# Designing a minibinder against MESH1

The target is guanosine-3',5'-bis(diphosphate) 3'-pyrophosphohydrolase MESH1.

Target sequence: MDSDAALLLEAADFAAFKHRDQRRKDTNSTPYINHPIGVARILSHEGGVTDIKVLQAALLHDTVEDTDTTLEELEAKFGEAVAGIVREVTDDKSLPKQERKRLQVEHAPHCSPQAKLVKLADKLYNLRDLNRCTPVGQLSLV

Starting binder sequence: SPFERLARRRNESFREMVERIAAKAGLKPTDYKKVRAAAPEVFDGETADQVADEFDFAAWLNQ

Structure prediction before any mutation:
């Protein structure tokens, strides 16, 4: 029924609303929505990914982790495939960080190809963001 | 493939980060234990979960 452009906009609109009061922890307090958009853009522009379900999952990938959105809500609105990818990339924040890291390593070999793409683009985005924002005056070279 | 293309770019960006940390600390980027120790906020903190946790650090630096 809907075009790929309409499907992308539906996911982007949903994510923008859910993240509307959230900001990145950078010097400009960038609206959080820039992150999921940037991840989806990496997948499409640099990865050549055309699978709309992967691109929607990238746009939505932090909604369950960082907002009041549930996987049930995502499944109802975007379908089982998209919600499944988001489930695979969502950490359980009720766990200590060391346990979350351990589970990420344990589960990485078993994660779907679609979720691996989203995770990889997410890591790439964060690395580039870190490389742009490294504080200059914090370390003395002398 | 999409995965291979993005993995290469992720590895390049990670290498850039390591090289910047090493340069500021006066270290060789291949001295990965020392580089890791020089920036624990990147490699052992919350940021590590976002950028580095899933990789064999030594294998990545030697590509």
């Amino acid at each position: 029924m809907d075009s790929d452009a309409a499907l992308l906009l539906e996911a982007a609109d949903f994510a923008a609303f859910k993240h509307r009061d959230q900001r990145r922890k950078d010097t400009n307090s960038t609206p959080y929505i820039n992150h999921p958009i940037g991840v989806a853009r990496i997948l499409s522009h640099e990865g050549g990914v055309t699978d709309i379900k992967v691109l929607q999952a990238a746009l939505l990938h932090d909604t369950v982790e960082d907002t009041d959105t549930t996987l049930e809500e995502l499944e109802a609105k975007f379908g089982e495939a998209v919600a499944g990818i988001v489930r695979e990339v969502t950490d359980d924040k009720s766990l200590p960080k060391q346990e979350r890291k351990r589970l990420q390593v344990e589960h990485a070999p078993h994660c779907s190809p679609q979720a691996k793409l989203v995770k990889l683009a997410d890591k790439l985005y964060n690395l580039r963001d870190l490389n742009r924002c490294t504080p200059v005056g914090q370390l003395s070279l002398v | 493939s999409p995965f291979e293309r993005l993995a290469r770019r992720r590895n390049e960006s990670f290498r850039e980060m390591v090289e910047r940390i090493a340069a500021k600390a006066g270290l060789k980027p291949t001295d990965y234990k020392k580089v890791r120790a020089a920036a624990p906020e990147v490699f052992d903190g919350e940021t590590a979960d976002q950028v580095a946790d899933e990789f064999d650090f030594a294998a990545w630096l030697n590509q």

All structures and binding outcomes here are computed predictions, not measurements.

## 1. K24M

Problem: Binder K24, in helix 1, rests against target L141. How does an uncharged methionine fare there?

Solution: Predicted affinity is far lower, and the starting design remains the current lead. Methionine seems a natural partner for leucine, but the mutant has no reliable binding pose to explain the loss.

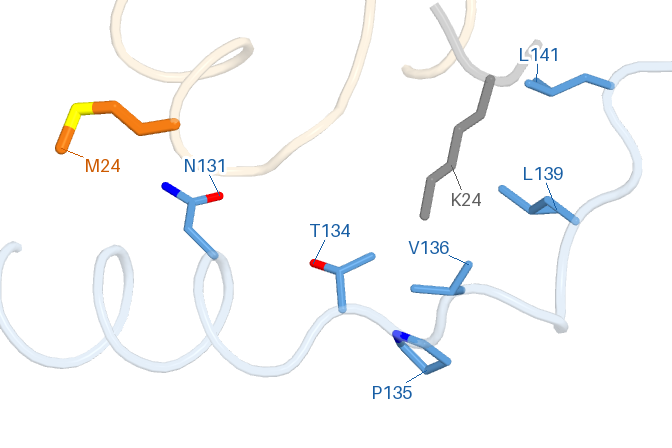
K24M near target V136, L139 and L141, with the old side chain gray, the new one orange and target residues blue. The close-ups each come from a single predicted structure, whose polar contacts are dashed; the text goes by what most predictions agree on, which may be fewer bonds.

## 2. A25G/R36F/E54H

Problem: Binder A25 has no stable target contact, R36 in helix 2 sits near the like charge of target K101, and E54 in helix 3 grazes target Q104. What happens when all three change?

Solution: The mutant is far inferior by the score and is discarded. Its placement is uncertain. Glycine may weaken helix 1, outweighing any relief of repulsion, but the mutations cannot be judged separately.

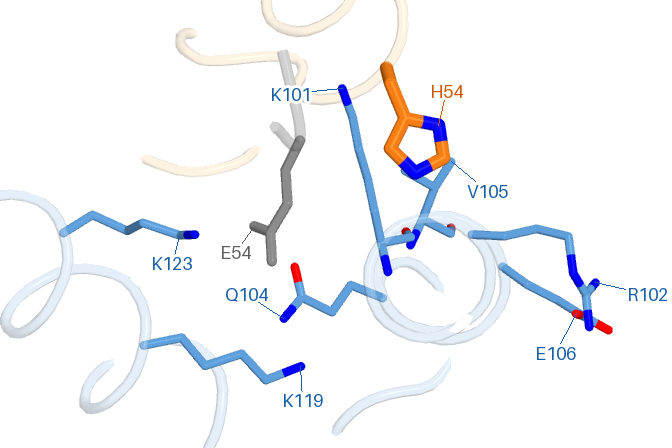
E54H near target K101, Q104 and K123.

## 3. L6M/F14M/E46I

Problem: Binder L6 lies against target E46, G47 and L120, and binder F14 against target L127. The binder's own E46 brushes target K25. How do two methionines and an isoleucine compare?

Solution: The current lead stays, as the mutant's predicted affinity is much lower. No dependable pose emerges. Flexible methionines may fit the target's leucines less snugly, though E46I could also be responsible.

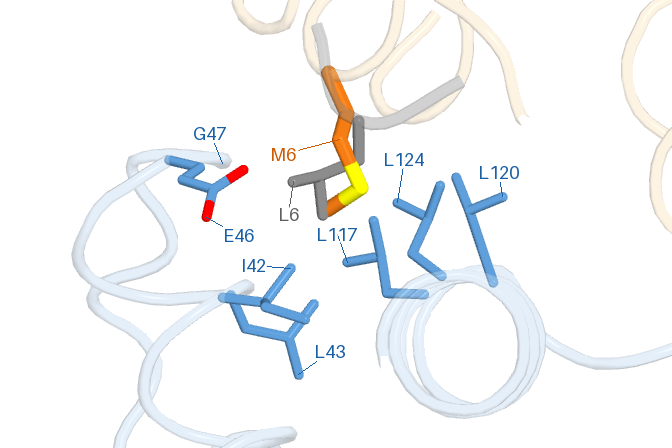
L6M among target I42, E46, G47 and L120.

## 4. R20M

Problem: Binder R20, in helix 1, leans on target N131 and hydrogen-bonds to its backbone. What does methionine do in its place?

Solution: R20M is far inferior by the score and is dropped. The complex cannot be modelled with confidence. A methionine side chain cannot donate that hydrogen bond, which is a likely reason.

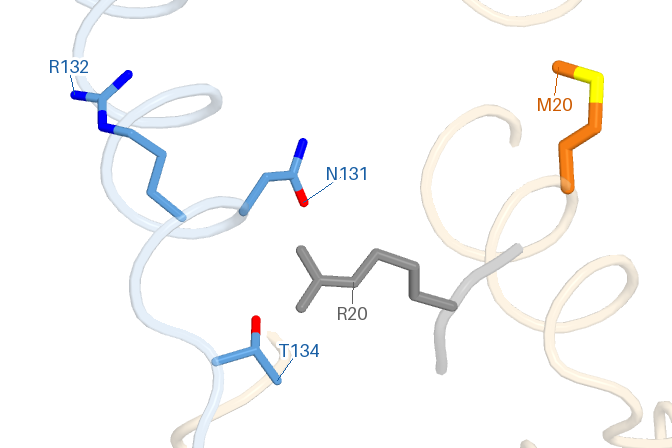
R20M near target N131, R132 and T134.

## 5. R9A/K24M

Problem: Binder R9, in helix 1, forms a salt bridge with target E46 and touches target L124, while binder K24 meets target L141. What follows from removing both charges?

Solution: Predicted affinity is far lower, so the starting design stays. The binding pose is unresolved. Alanine cannot keep the salt bridge, but K24M alone also fares badly, so the bridge need not be the cause.

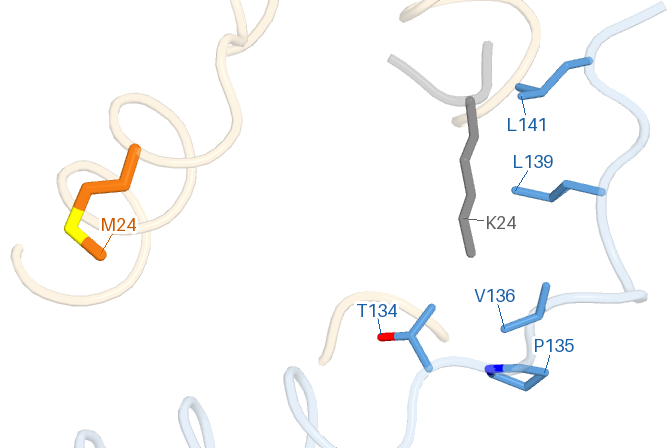
K24M near target P135, V136, L139 and L141.

## 6. R9A/I21V/K24M

Problem: Binder R9 contacts target E46 and L124, and binder K24 contacts target L141. Binder I21, also in helix 1, has no regular target partner. What if it is shortened alongside the other two mutations?

Solution: This mutant is superior by the score and becomes the current lead. Binder A9 retains the contact with target L124, M24 settles against target V136 and L139, and V21 just reaches target L139. Binder P2 and L6 gain target V49 and I42, respectively, while the salt bridge at position 9 and some other contacts disappear.

Only I21V separates this mutant from the previous one, so it makes the difference in this background. With so little direct contact, valine may act by changing how the binder's helices fit together.

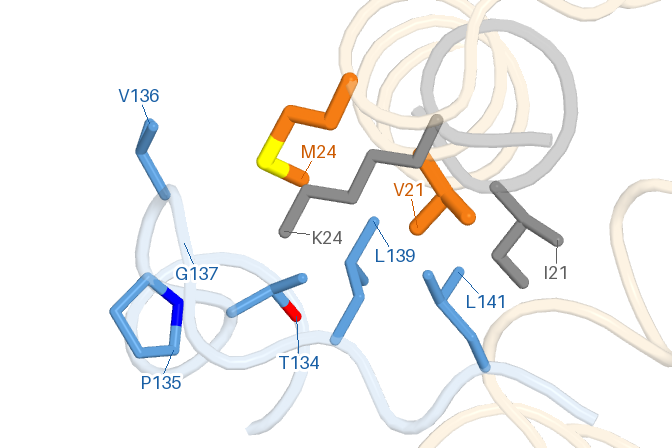
K24M and I21V near target V136, L139 and L141.

## 7. A7G/T47E

Problem: Binder A7, in helix 1, skims target L120, while T47, in helix 3, sits against target K123, N126 and L127. What do glycine and glutamate bring?

Solution: They give a much lower predicted affinity and are not kept. Without a trustworthy pose, the reasons are tentative: glycine may loosen the helix, and a carboxylate may sit poorly beside target L127.

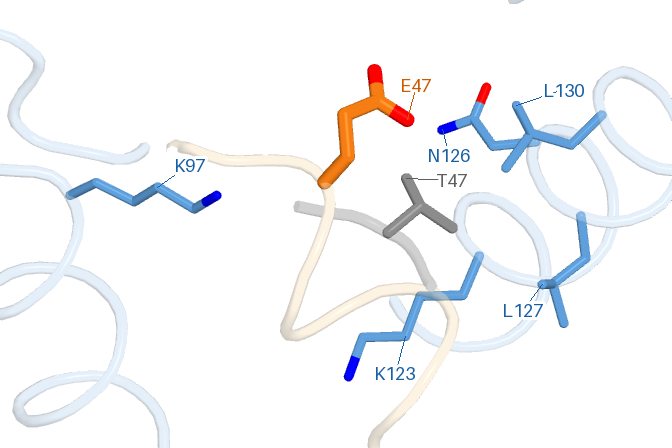
T47E near target K123, N126 and L127.

## 8. R10M/F14V/A39N

Problem: In helix 1, binder R10 touches target L120 and F14 touches target L127. Binder A39, in helix 2, grazes target L139 and S140. How does this combination fare?

Solution: By the score it is far inferior, leaving the current lead in place. No clear binding mode is found. Valine is smaller than phenylalanine and less suited to a helix, which is one possible cause among three mutations.

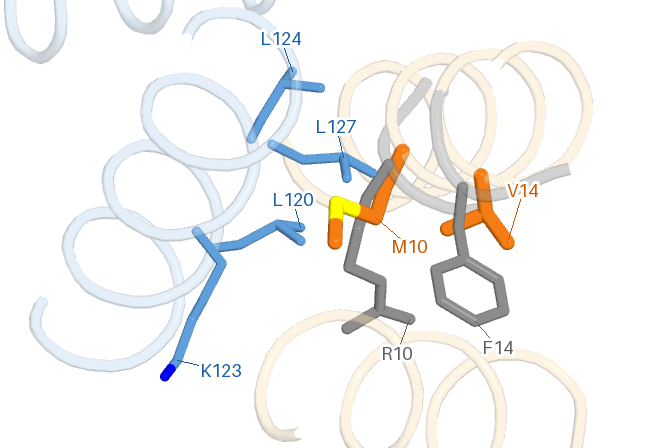
R10M and F14V near target L120, L124 and L127.

## 9. A25S/V42A

Problem: Binder A25 makes no lasting target contact, and V42, in helix 2, lightly touches target L130 and T134. Do these peripheral positions matter?

Solution: Predicted affinity is lower, and the pair is rejected. Binder A42 still grazes target L130, but binder L6 loses target I42, D44 its backbone hydrogen bond to target K97, and D49 its salt bridge to target K101. These scattered losses suggest an indirect effect through the binder's own packing.

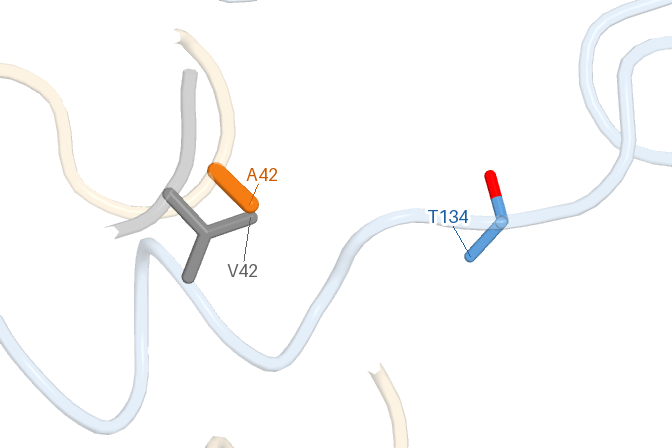
V42A near target T134.

## 10. A52S/E54F

Problem: In helix 3, binder A52 has no consistent target contact, while E54 now forms a salt bridge with target K123. What comes of introducing a hydroxyl and an aromatic ring?

Solution: Predicted affinity is higher, and both mutations enter the current lead. The binder shifts, with F54 lying against target K123, N126, L127 and L130, and S52 hydrogen-bonding to target K101. Binder R10 gains target L124 and L127, though a few contacts elsewhere are lost. Burying nonpolar surface plausibly repays the lost salt bridge, but either mutation could contribute.

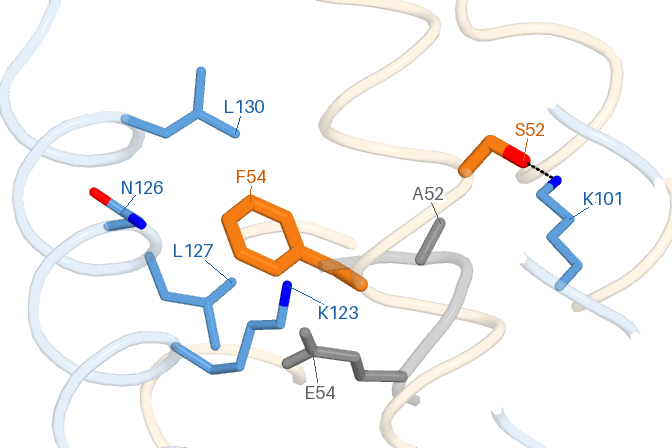
E54F and A52S with target K101, K123, N126, L127 and L130.

## 11. E46M/D49Q/D53Y

Problem: In helix 3, binder E46 and D49 form salt bridges with target K25 and K97, respectively, and binder D53 brushes target K101. What happens when all three become neutral?

Solution: The result is far inferior by the score, so the acids stay. The mutant lacks a convincing pose. Lost charge pairing with the target's lysines is a likely cause, though no single acid can be singled out.

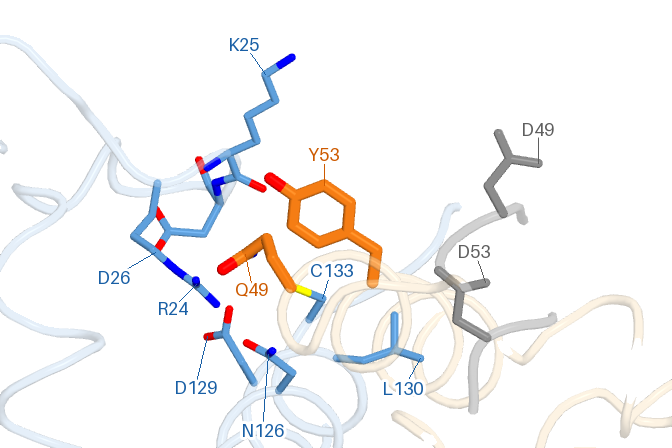
D53Y and D49Q with target K25, N126, D129 and L130.

## 12. R10F/M24K/F54E

Problem: Binder R10 contacts target L120, L124 and L127, M24 contacts target P135, and F54 covers target K123, N126, L127 and L130. What if position 10 gains a ring while the other two revert?

Solution: The mutant is inferior by the score and is set aside. In a shifted pose, binder F10 meets target L120, K123, L124 and L127, and K24 meets target L139, but E54 finds no stable partner. Losing the ring at position 54 may be the main cost, although this mutant does not isolate it.

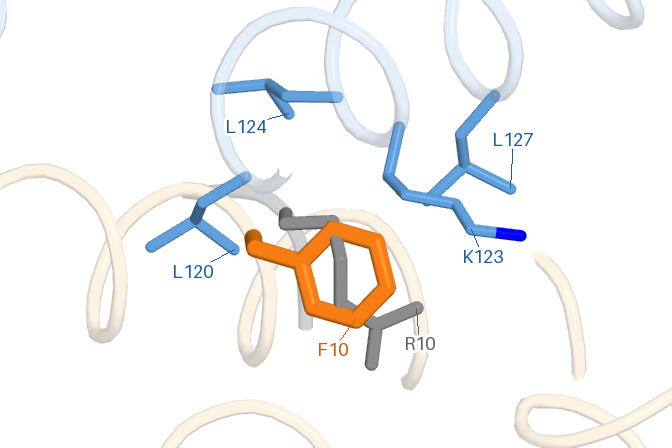
R10F near target L120, K123, L124 and L127.

## 13. L6D/F54M

Problem: Binder L6 sits against target E46, G47 and L120, and binder F54 against target K123, N126, L127 and L130. How do aspartate and methionine compare?

Solution: Predicted affinity is far lower, and neither is retained. The new contacts cannot be reliably assigned. Aspartate would put a negative charge on a largely nonpolar patch beside target E46, and methionine may cover less surface than the ring.

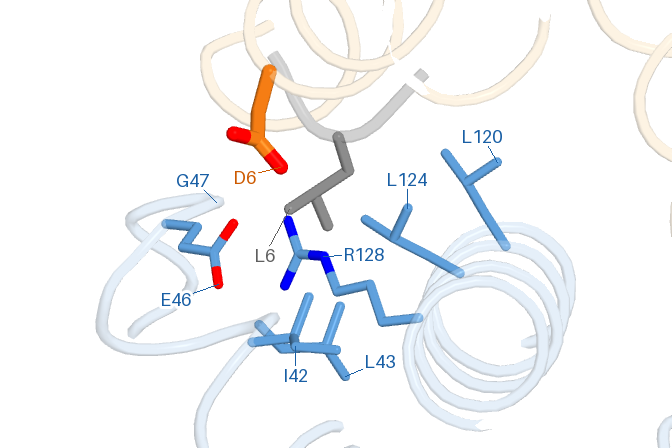
L6D among target I42, L43, E46 and L120.

## 14. L6V/R20I/E46L

Problem: Binder L6 touches target E46, G47 and L120. Binder R20 hydrogen-bonds to the backbone of target L130, N131 and C133, and binder E46 pairs with target K25. What do three branched, nonpolar replacements do?

Solution: They leave the mutant far inferior by the score, and the current lead holds. No pose is well supported. The replacements can form neither those hydrogen bonds nor the salt bridge, and valine has a shorter reach, so each could contribute.

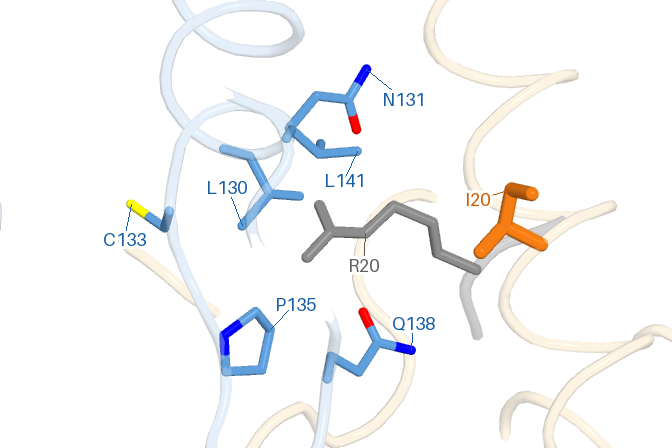
R20I near target L130, N131, C133 and P135.

## 15. P2I/R36E

Problem: Binder P2, at the start of helix 1, rests on target G47 and V49, while binder R36 remains near the positive target K101. What results from replacing the proline and reversing the charge?

Solution: Predicted affinity is much lower, so both mutations are dropped. The binding geometry is uncertain and offers no explanation. Glutamate might be expected to attract lysine, but either change could disturb the binder's own structure.

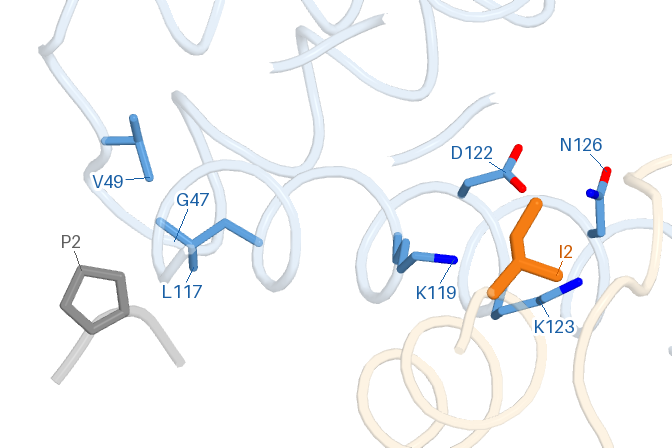
P2I with target G47, V49 and L117.

## 16. R10F

Problem: Binder R10 lies across target L120, L124 and L127. How does phenylalanine fare as the only mutation?

Solution: R10F is superior by the score and joins the current lead. The ring contacts all three leucines and target K123. Binder L6 regains target I42 and D53 forms a salt bridge with target K101, while the losses include binder F14's contact with target L127.

A nonpolar ring probably suits these leucines better than charged arginine. The loss in mutant 12 therefore points to M24K, F54E or both.

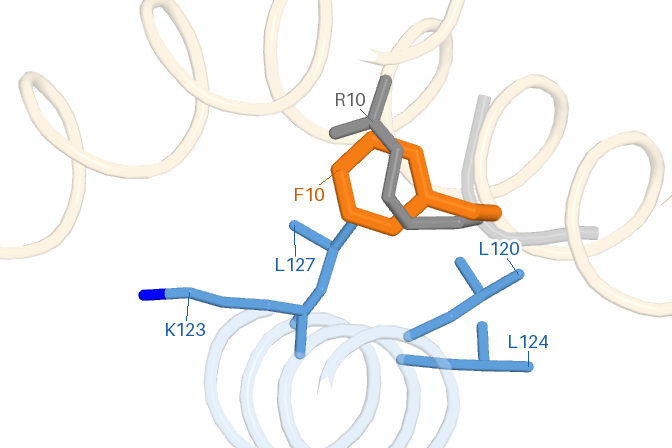
R10F beside target L120, K123, L124 and L127.

## 17. L6Y

Problem: Binder L6 now nestles among target I42, L43, E46, G47 and L120. What does the larger tyrosine do here?

Solution: Predicted affinity is lower, and leucine stays. Tyrosine keeps those partners, adds target V49 and L117, and hydrogen-bonds to the backbone of target L43 and G47, while binder P2 loses target G47. The added contacts do not explain the decline; crowding or the cost of burying a hydroxyl might.

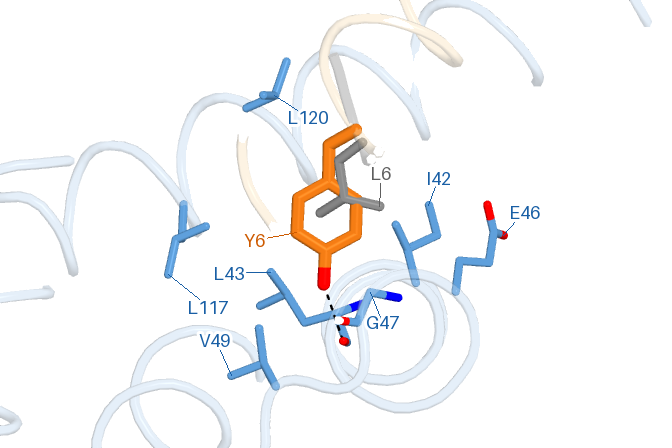
L6Y among target L43, G47, V49, L117 and L120.

## The resulting design

Mutant 16 is the best overall and is far superior to the starting design by the score. It carries R9A/R10F/I21V/K24M/A52S/E54F, and its interface is predicted with confidence.

Final binder sequence: SPFERLARAFNESFREMVERVAAMAGLKPTDYKKVRAAAPEVFDGETADQVSDFFDFAAWLNQ

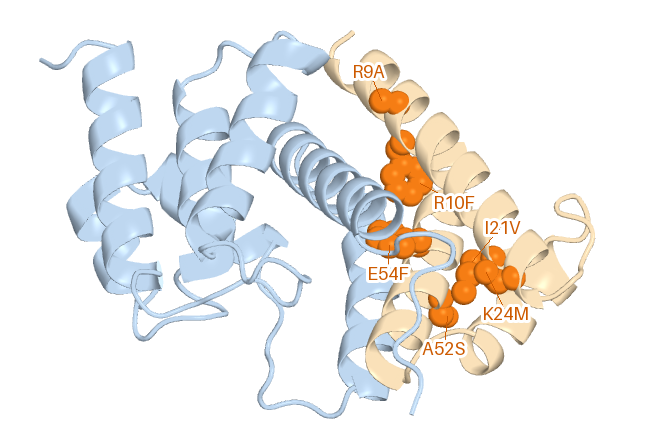
The final complex, with the target pale blue, the binder pale orange and side chains that differ from the start as orange spheres.

## What MESH1 wants from a binder

The predictions favor nonpolar side chains from binder helices 1 and 3 covering target L120, L124, L127 and L130. Binder F10 and F54 are central, supported by F3, A9, M17, F57 and L61. At binder position 6, leucine is preferred to the bulkier tyrosine. Valine is favored at position 21 when A9 and M24 are present.

Around this patch, the predictions favor polar partners: binder R20 donating a hydrogen bond to the target backbone, and binder E46, D49 and D53 pairing with target K25, K97 and K101, respectively.

They argue against a nonpolar residue at binder position 20. With less certainty, because the mutations come in groups, they also disfavor neutralizing the three acids, placing a charge at position 6 and giving up the ring at position 54.